Q: The target is a DNA-binding protein from Euryarchaeota, possibly just one domain of it.

Target sequence: MKREVIIDTNGLMIPGQFGIDIFMELKRLGFDSYVVPRASVRELEKISTQGRGRDSTAAKIALSLLDRCTIVEKEGFADDVIMELATSKEDTVLTSDVELKKRLCSKGVSIVQLRERTHLSL

Starting antibody, with each chain numbered sequentially: VH: QVQLVQSGAEVKKPGESVKVSCKASGYTFKIRLIHWVRQAPGQGLEWMGWIFIHSGLEQYNEKFKGRVTITADKSTSTAYMELSSLRSEDTAVYYCARIQFFFDYWGQGTTVTVSS VL: DIQMTQSPSSLSASVGDRVTITCKASQNIEDYLAWYQQKPGKAPKLLISSADSLQSGVPSRFSGSGSGTDFTLTISSLQPEDFATYFCQQDGDEPITFGQGTKVEIK

Here is the predicted structure of the unmutated complex.
């Protein structure tokens, strides 16, 4: 019914880094449910307080956008949680992490990624 | 086309406040950072702060010690910068800008003159 | 605060000259560096973002290079419309800071 996309830490930082409305882009791609692991929220909280100004700012912006998302309460490191949540070609993940993309692609999971620093695509 | 149109020049006395407006057109305003930057006569550029329109999240250069307030009105696509307790050294051209990796749009500038 | 130091502060050049302007950051800013052109009475205009990415509509005679702390703007063949002041800007850390500017004048 709803098409969901799992968004990793780096995906939520895109609006602050590049000025791209990822929710408008994800809606354009057919997604209307945005899922974020609790571990990714913890990573953003750490970056917001301990990162450099640019990264800290992007993380603060990302945290302020969580009102658009559903947070999944699952224990573990963010990448591992994403691998447990995304199991097949019917699952979709927004990520720019090269290693995570390789792992997800090996399972047939669909990837949304930032292209040319201007837009999202499958 | 994206445009940022600022309010007109202002002449102020020390101790007064000034509020400069910046109206955006040509695209959706809500998921954007708007920055404020000033330039004193014959000087370089100085960053004052930014606002994230969606959440109202804001950040300021601590140099201004709480004298600057940046706000936005989503319904009118307008950002505002208010500088209080003006001093003669606040005489400058004030710019609003959208500063991103791929897009850089600046307002035309608002001259604020502070003199007794 | 990250200090941005430009060199030279001014230069004189003729149409057709190759012009090189440098910008040094007091700390590593990776590629979070932009170059701006500003003419008298006008707002700055973005030329280059991310150290080497030329903005749409900017002539190919402009190029940028560098990463970390040392950055260069090059104008391969100076044109009459290129006489202006040029600023670098970092946004790797807050506060966002600018170089003091380099004025390029006709010789």
């Amino acid at each position: 019914m709803k098409r969901e996309v799992i968004i990793d830490t780096n995906g939520l930082m895109i609006p602050g880094q590049f000025g791209i409305d990822i929710f408008m882009e994800l809606k354009r791609l057919g997604f209307d449910s945005y899922v974020v692991p609790r571990a990714s929220v913890r990573e953003l909280e750490k970056i917001s307080t301990q990162g450099r100004g640019r990264d800290s700012t992007a993380a603060k912006i990302a945290l302020s956008l969580l009102d658009r998302c559903t947070i999944v309460e699952k224990e573990g490191f963010a990448d591992d949680v994403i691998m447990e949540l995304a199991t097949s070609k019917e699952d979709t993940v927004l990520t720019s992490d090269v290693e995570l993309k390789k792992r997800l692609c090996s399972k047939g999971v669909s990837i949304v990624q930032l292209r040319e620093r201007t837009h999202l695509s499958l | 086309q994206v445009q940022l149109v600022q309010s007109g020049a202002e002449v102020k006395k020390p101790g007064e406040s000034v509020k400069v407006s910046c109206k955006a057109s040509g695209y959706t305003f809500k998921i954007r950072l708007i920055h404020w930057v000033r330039q004193a006569p014959g000087q370089g550029l100085e960053w004052m702060g930014w606002i994230f329109i969606h959440s109202g999240l804001e950040q300021y250069n601590e140099k201004f010690k709480g004298r600057v307030t940046i706000t936005a009105d989503k319904s009118t696509s307008t950002a505002y910068m208010e500088l209080s307790s003006l001093r003669s050294e606040d005489t400058a051209v004030y710019y609003c800008a959208r500063i991103q990796f791929f897009f850089d749009y600046w307002g035309q500038g608002t001259t604020v003159t502070v003199s007794s | 605060d990250i200090q941005m130091t430009q060199s030279p502060s001014s230069l004189s050049a003729s149409v057709g000259d190759r012009v090189t302007i440098t910008c040094k950051a007091s700390q590593n800013i990776e590629d979070y560096l932009a170059w701006y052109q500003q003419k008298p009475g006008k707002a700055p205009k973005l030329l280059i973002s991310s150290a080497d990415s030329l903005q749409s509509g900017v002539p190919s005679r402009f190029s940028g290079s560098g990463s970390g702390t040392d950055f260069t703007l090059t104008i391969s063949s100076l044109q009459p419309e290129d006489f202006a002041t040029y600023f670098c800007q970092q946004d790797g850390d807050e506060p966002i800071t600018f170089g003091q500017g380099t004025k390029v004048e006709i010789k």

A: Every structure and outcome here is computed rather than measured, with each effect judged by comparing predicted interfaces.

Q: What does swapping light-chain Asp93 to Ser, in CDR-L3, do?

A: The ranking holds level, so the starting design stays. Asp93 only grazes target Arg52 and Gly53, and serine grazes Gly53, so there seems little to lose. Elsewhere, heavy-chain His54 reaches target Arg68, while heavy-chain Gln100 loses its hydrogen bond to target Gly19.

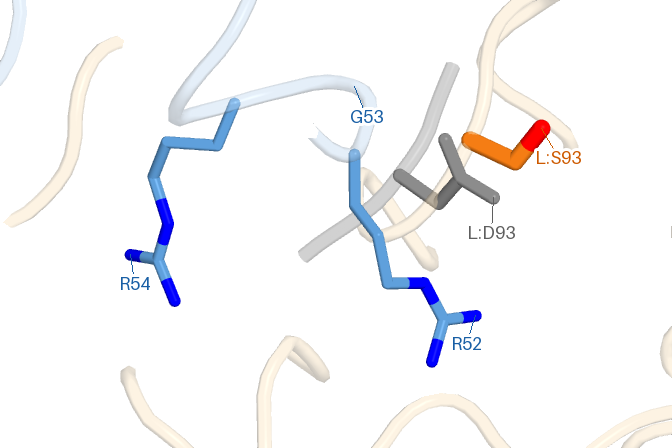
Light-chain Asp93 to Ser, with the old side chain gray, the new one orange, and target Arg52, Gly53 and Arg54 blue. The close-ups each come from a single predicted structure, whose polar contacts are dashed; the text follows the consensus of the predictions, so the two can differ.

Q: What about heavy-chain Ile31 to Lys in CDR-H1, with Ser55 to Asn in CDR-H2?

A: The pair ranks far lower and is dropped. Ile31 lies against target Asp21 and Ser55 hydrogen-bonds to target Ser64, but the variant cannot be placed reliably, so neither swap can be singled out.

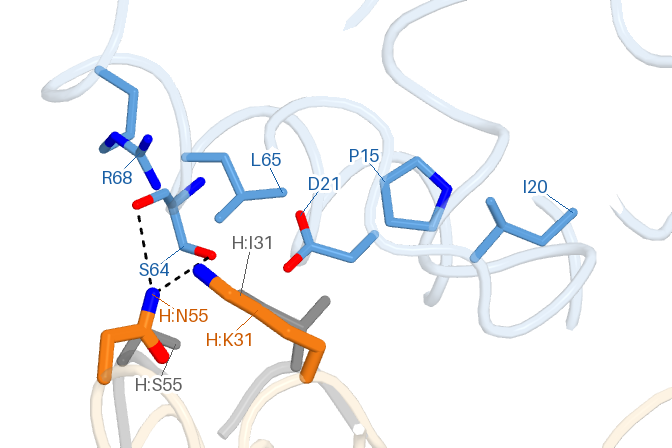
Heavy-chain Ile31 to Lys and Ser55 to Asn, with target Asp21, Ser64 and Leu65.

Q: And heavy-chain His54 to Glu, in CDR-H2?

A: Computed binding goes up, making this the best design so far. Histidine rests on target Leu65, whereas glutamate finds no consistent partner, so contacts do not explain the gain. Its negative charge may suit nearby target Arg68.

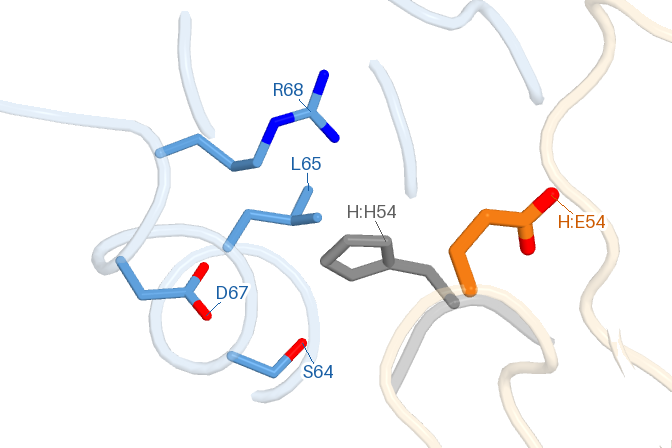
Heavy-chain His54 to Glu, with target Leu65, Asp67 and Arg68.

Q: How does heavy-chain Ile31 to Met fare?

A: It ranks higher and is carried forward. In the best design so far, isoleucine touches target Pro15, Gly19, Ile20 and Asp21. Methionine keeps these, reaches target Phe23 and Leu65, and adds a backbone hydrogen bond with Gly19. Its longer, flexible side chain probably fills this largely hydrophobic patch better.

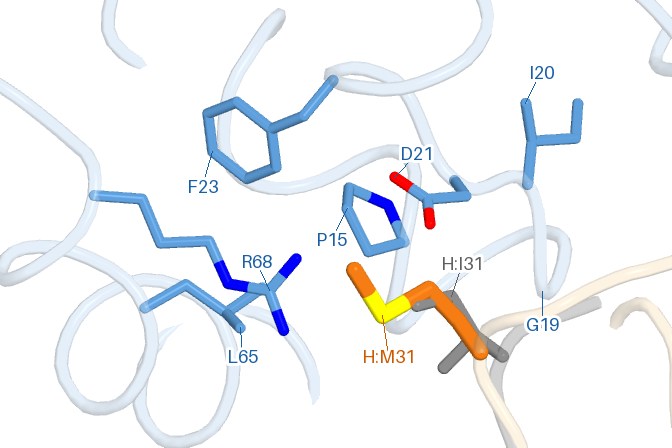
Heavy-chain Ile31 to Met, with target Pro15, Gly19, Phe23 and Leu65.

Q: Next, heavy-chain Lys30 to Met and Met31 to Thr?

A: Computed binding hardly moves, and neither is kept. Position 30 gives up target Met24 and only brushes Gly19 to Asp21. Thr31 loses target Ile20, Phe23 and Leu65 but hydrogen-bonds to the backbone of Pro15 and Gly19, so polar bonds may offset lost packing.

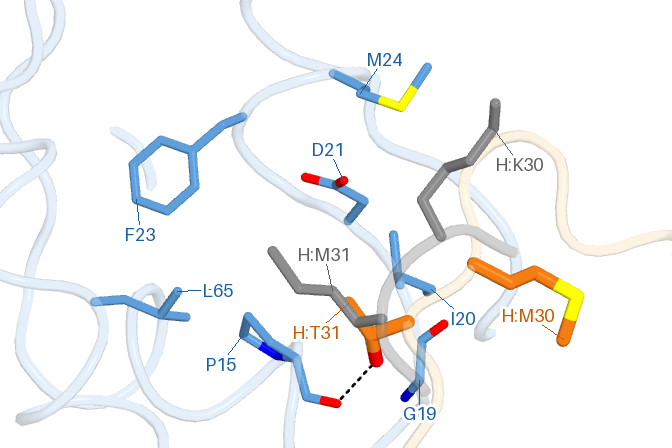
Heavy-chain Lys30 to Met and Met31 to Thr, with target Pro15, Gly19 and Met24.

Q: What comes of heavy-chain Phe101 to Tyr in CDR-H3, with light-chain Asp91 to Glu in CDR-L3?

A: The design ranks about the same and is set aside. Tyrosine keeps the contacts with target Gln17 and Arg54, adding a hydrogen bond to Asp55. Glutamate preserves the salt bridge to Arg54 but not the backbone bond. Light-chain Tyr32 and Glu94 also lose contacts, so gains and losses may cancel.

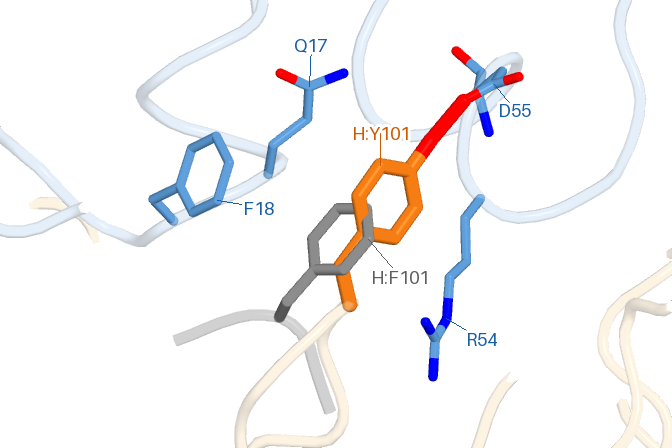
Heavy-chain Phe101 to Tyr, with target Gln17, Arg54 and Asp55.

Q: And heavy-chain Gln100 to Asn with Phe101 to Gly?

A: There is no real change, so both are left behind. Position 100 only skims target Gln17 and Phe18 either way. Glycine gives up the ring's packing against target Gln17 and Arg54, while heavy-chain Glu54 gains a salt bridge to target Arg68. The ring appears dispensable.

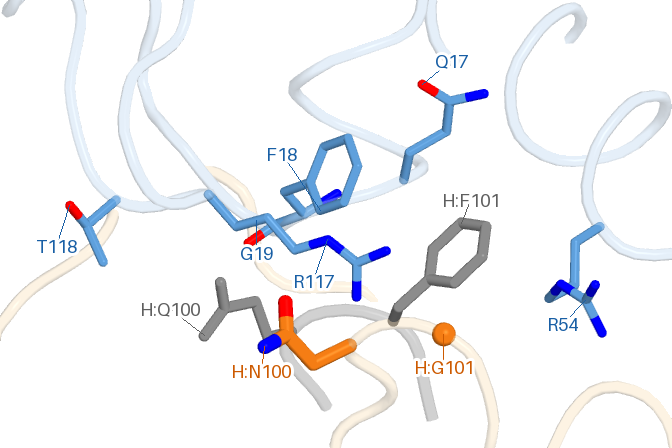
Heavy-chain Gln100 to Asn and Phe101 to Gly, with target Gln17, Phe18 and Arg54.

Q: What about heavy-chain Lys30 to Pro and Arg32 to Phe, both in CDR-H1?

A: The result is level, and the best design so far stands. Proline loses lysine's contact with target Met24, and neither residue at 32 holds on to the target. Heavy-chain Met31 loses target Phe23, while heavy-chain Glu54 gains Leu65 and Arg68, perhaps compensating.

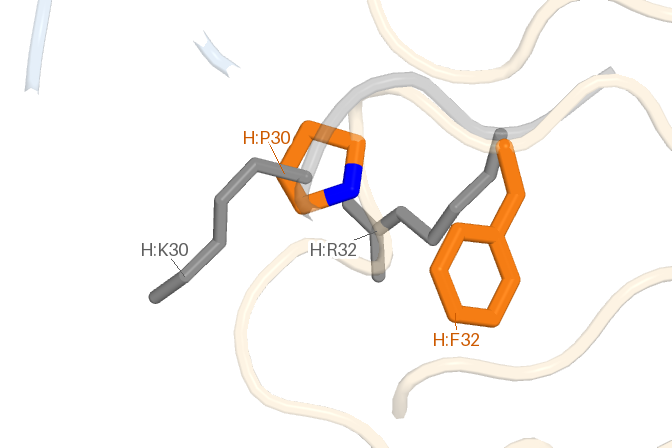
Heavy-chain Lys30 to Pro and Arg32 to Phe, with the old binder overlaid on the new pose and no target residue near enough to draw.

Q: Does heavy-chain Ser55 to Gly matter?

A: It ranks much the same and is not kept. Glycine has no hydroxyl to bond with target Ser64, but heavy-chain Arg98 and Phe101 gain hydrogen bonds to the target backbone. The Ser64 bond seems replaceable.

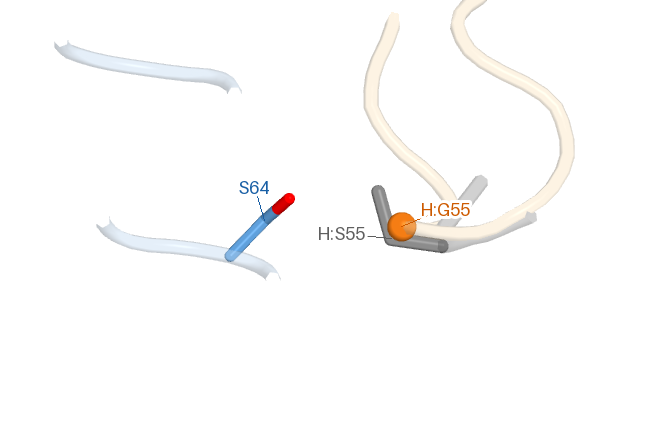
Heavy-chain Ser55 to Gly, with target Ser64.

Q: Now heavy-chain Arg32 to Phe with Phe101 to Gln?

A: This ranks higher and becomes the best design so far. Phe32 still has no lasting contact. Gln101 lets go of target Gln17 but lies along Arg54 and hydrogen-bonds to it, as an amide can with arginine. Heavy-chain Glu54 also pairs with target Arg68. The new hydrogen bond may help, but no variant isolates Gln101.

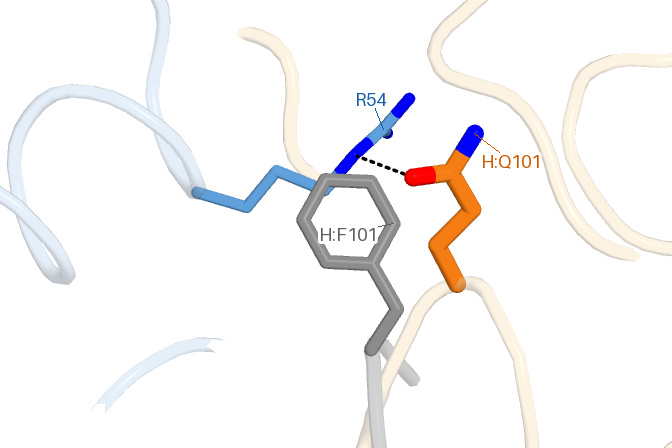
Heavy-chain Phe101 to Gln, with target Arg54 and the old binder overlaid on the new pose.

Q: What happens with heavy-chain Trp50 to Asp in CDR-H2 and light-chain Gly92 to Leu in CDR-L3?

A: Computed binding goes down, and the pair is discarded. Aspartate loses tryptophan's packing against target Thr57. Leucine leans on target Arg52 and bonds with the backbone of Gly53 and Arg54, but light-chain positions 92 and 28 both lose their hydrogen bonds to Arg52. Either swap could be responsible.

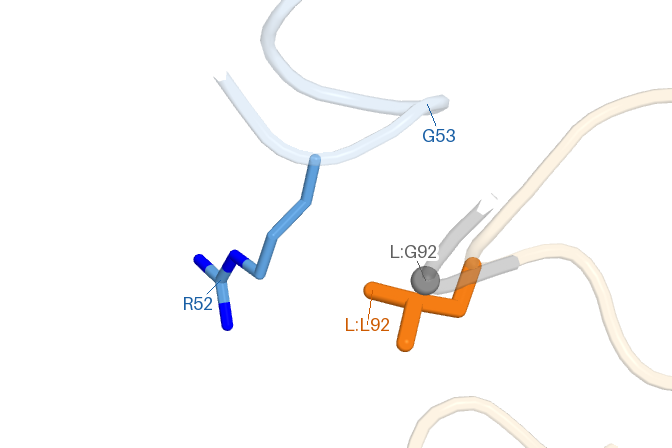
Light-chain Gly92 to Leu, with target Arg52 and Gly53.

Q: And light-chain Gly92 to Ala alone?

A: The ranking is essentially unchanged, so glycine stays. Alanine keeps the backbone bond with target Gly53 and loses the one to Arg52, which instead forms a salt bridge with light-chain Asp93. A small side chain seems tolerated.

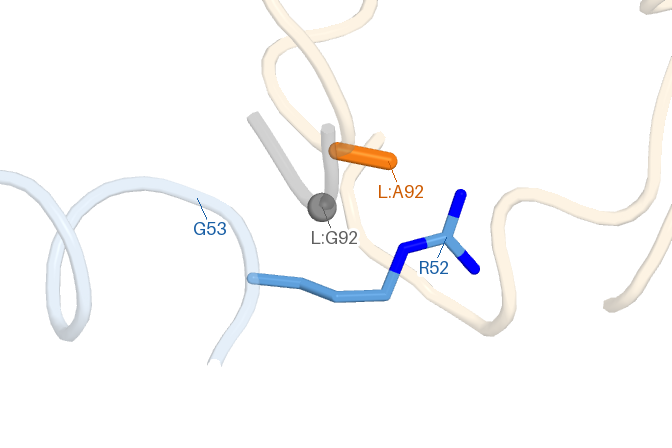
Light-chain Gly92 to Ala, with target Arg52 and Gly53.

Q: How about heavy-chain Phe52 to Leu and Glu54 to Asp, both in CDR-H2?

A: The design ranks lower and is not carried forward. Leucine keeps target Ile61 but trades Leu65 for Lys60. The shorter aspartate loses the salt bridge to target Arg68 and sits near the like-charged Asp67. The pose shifts, and heavy-chain Ser55 loses its bond to target Ser64. Weaker packing and repulsion may both contribute.

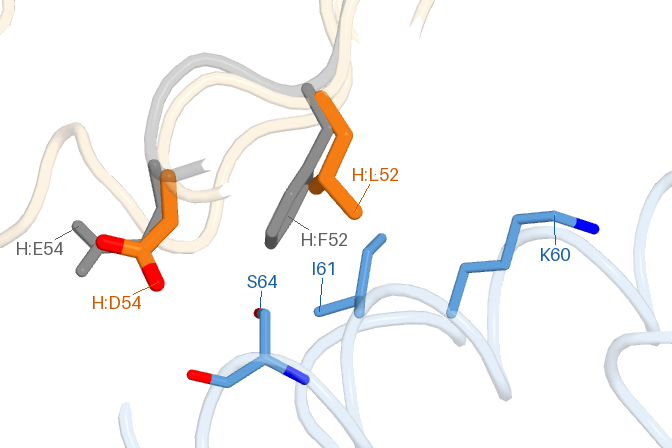
Heavy-chain Phe52 to Leu and Glu54 to Asp, with target Lys60, Ile61 and Ser64 and the old binder overlaid on the new pose.

Q: What of heavy-chain Phe102 to Trp in CDR-H3, with light-chain Asn28 to Val in CDR-L1?

A: Computed binding stays level, and neither is adopted. Either ring rests against target Phe18 and Arg117. Position 28 bonds to target Arg52 through its backbone, which valine does equally.

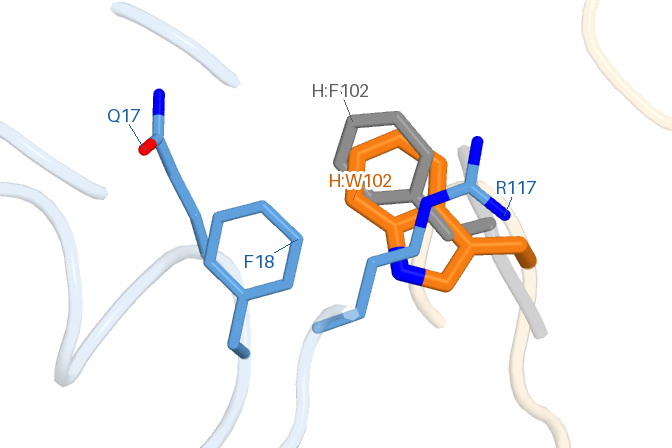
Heavy-chain Phe102 to Trp, with target Phe18 and Arg117.

Q: And heavy-chain Ser55 to Thr, with Arg98 to Asn in CDR-H3?

A: Up goes computed binding, and both swaps are kept. Threonine retains the hydrogen bond to target Ser64 and adds packing against Ser64 and Leu65, plausibly through its extra methyl. Arg98 only brushes target Pro15 to Gly19, and asparagine withdraws. Heavy-chain Phe29 gains target Asp21, Met24 and Glu25, while heavy-chain Met31 loses packing with Gly19 and Ile20. The credit cannot be divided between the swaps.

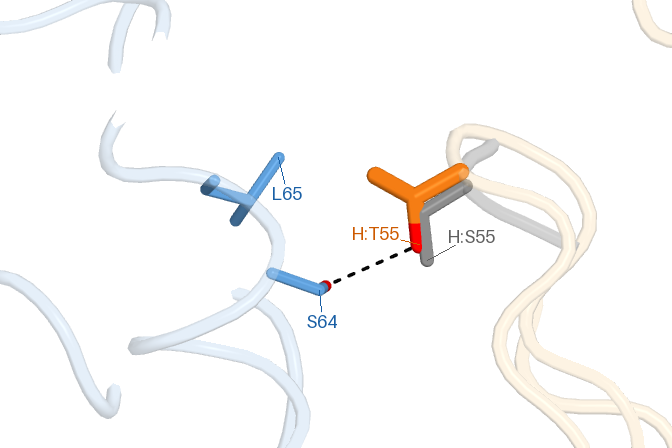
Heavy-chain Ser55 to Thr, with target Ser64 and Leu65.

Q: What does heavy-chain Gln59 to Arg, in CDR-H2, do?

A: It ranks about the same and is left out. Glutamine grazes target Lys60, and arginine lies more closely against it, but their like charges may cancel any benefit.

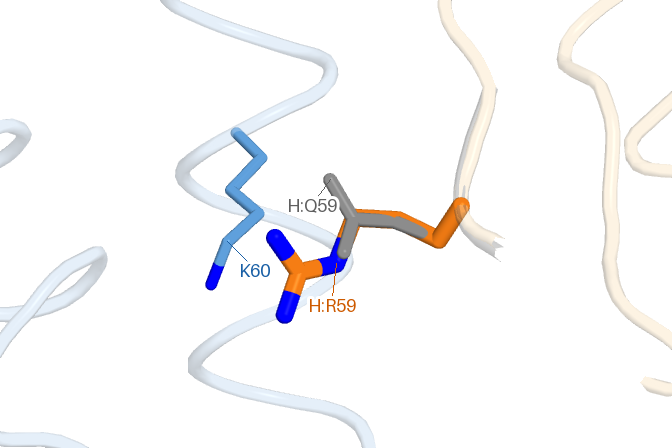
Heavy-chain Gln59 to Arg, with target Lys60.

Q: Which design is best overall?

A: The one from the step that adds Thr55 and Asn98. It ranks far higher than the start, with a confidently predicted interface. It also carries heavy-chain Met31, Phe32, Glu54 and Gln101, and its light chain is unchanged.

Final sequences: VH: QVQLVQSGAEVKKPGESVKVSCKASGYTFKMFLIHWVRQAPGQGLEWMGWIFIETGLEQYNEKFKGRVTITADKSTSTAYMELSSLRSEDTAVYYCANIQQFFDYWGQGTTVTVSS VL: DIQMTQSPSSLSASVGDRVTITCKASQNIEDYLAWYQQKPGKAPKLLISSADSLQSGVPSRFSGSGSGTDFTLTISSLQPEDFATYFCQQDGDEPITFGQGTKVEIK

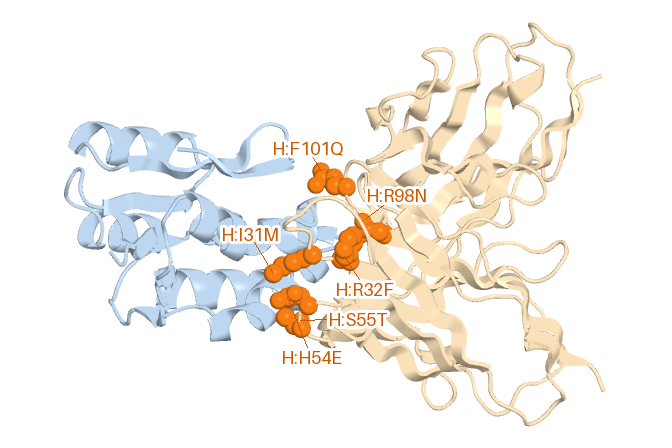
The final complex, with the target pale blue, the binder pale orange and the changed side chains as orange spheres.

Q: What does this target want from a binder?

A: The predictions favor hydrophobic packing on its helices: heavy-chain Met31 against target Pro15 and Leu65, heavy-chain Phe52 against Ile61 and Leu65, heavy-chain Trp50 against Thr57, and an aromatic at heavy-chain 102 against Phe18 and Arg117. A small hydroxyl-bearing residue, heavy-chain Thr55, suits target Ser64.

They also favor acidic or polar partners for the target's arginines: heavy-chain Glu54 for Arg68, light-chain Asp91 and heavy-chain Gln101 for Arg54, and light-chain Glu30 for Arg52, with a small residue at light-chain 92. Met31 and Glu54 have the clearest support, since each ranks higher as a lone swap.

The combinations to avoid are heavy-chain Lys31 with Asn55, heavy-chain Leu52 with Asp54, and heavy-chain Asp50 with light-chain Leu92, though the predictions leave open which member of each pair does the harm.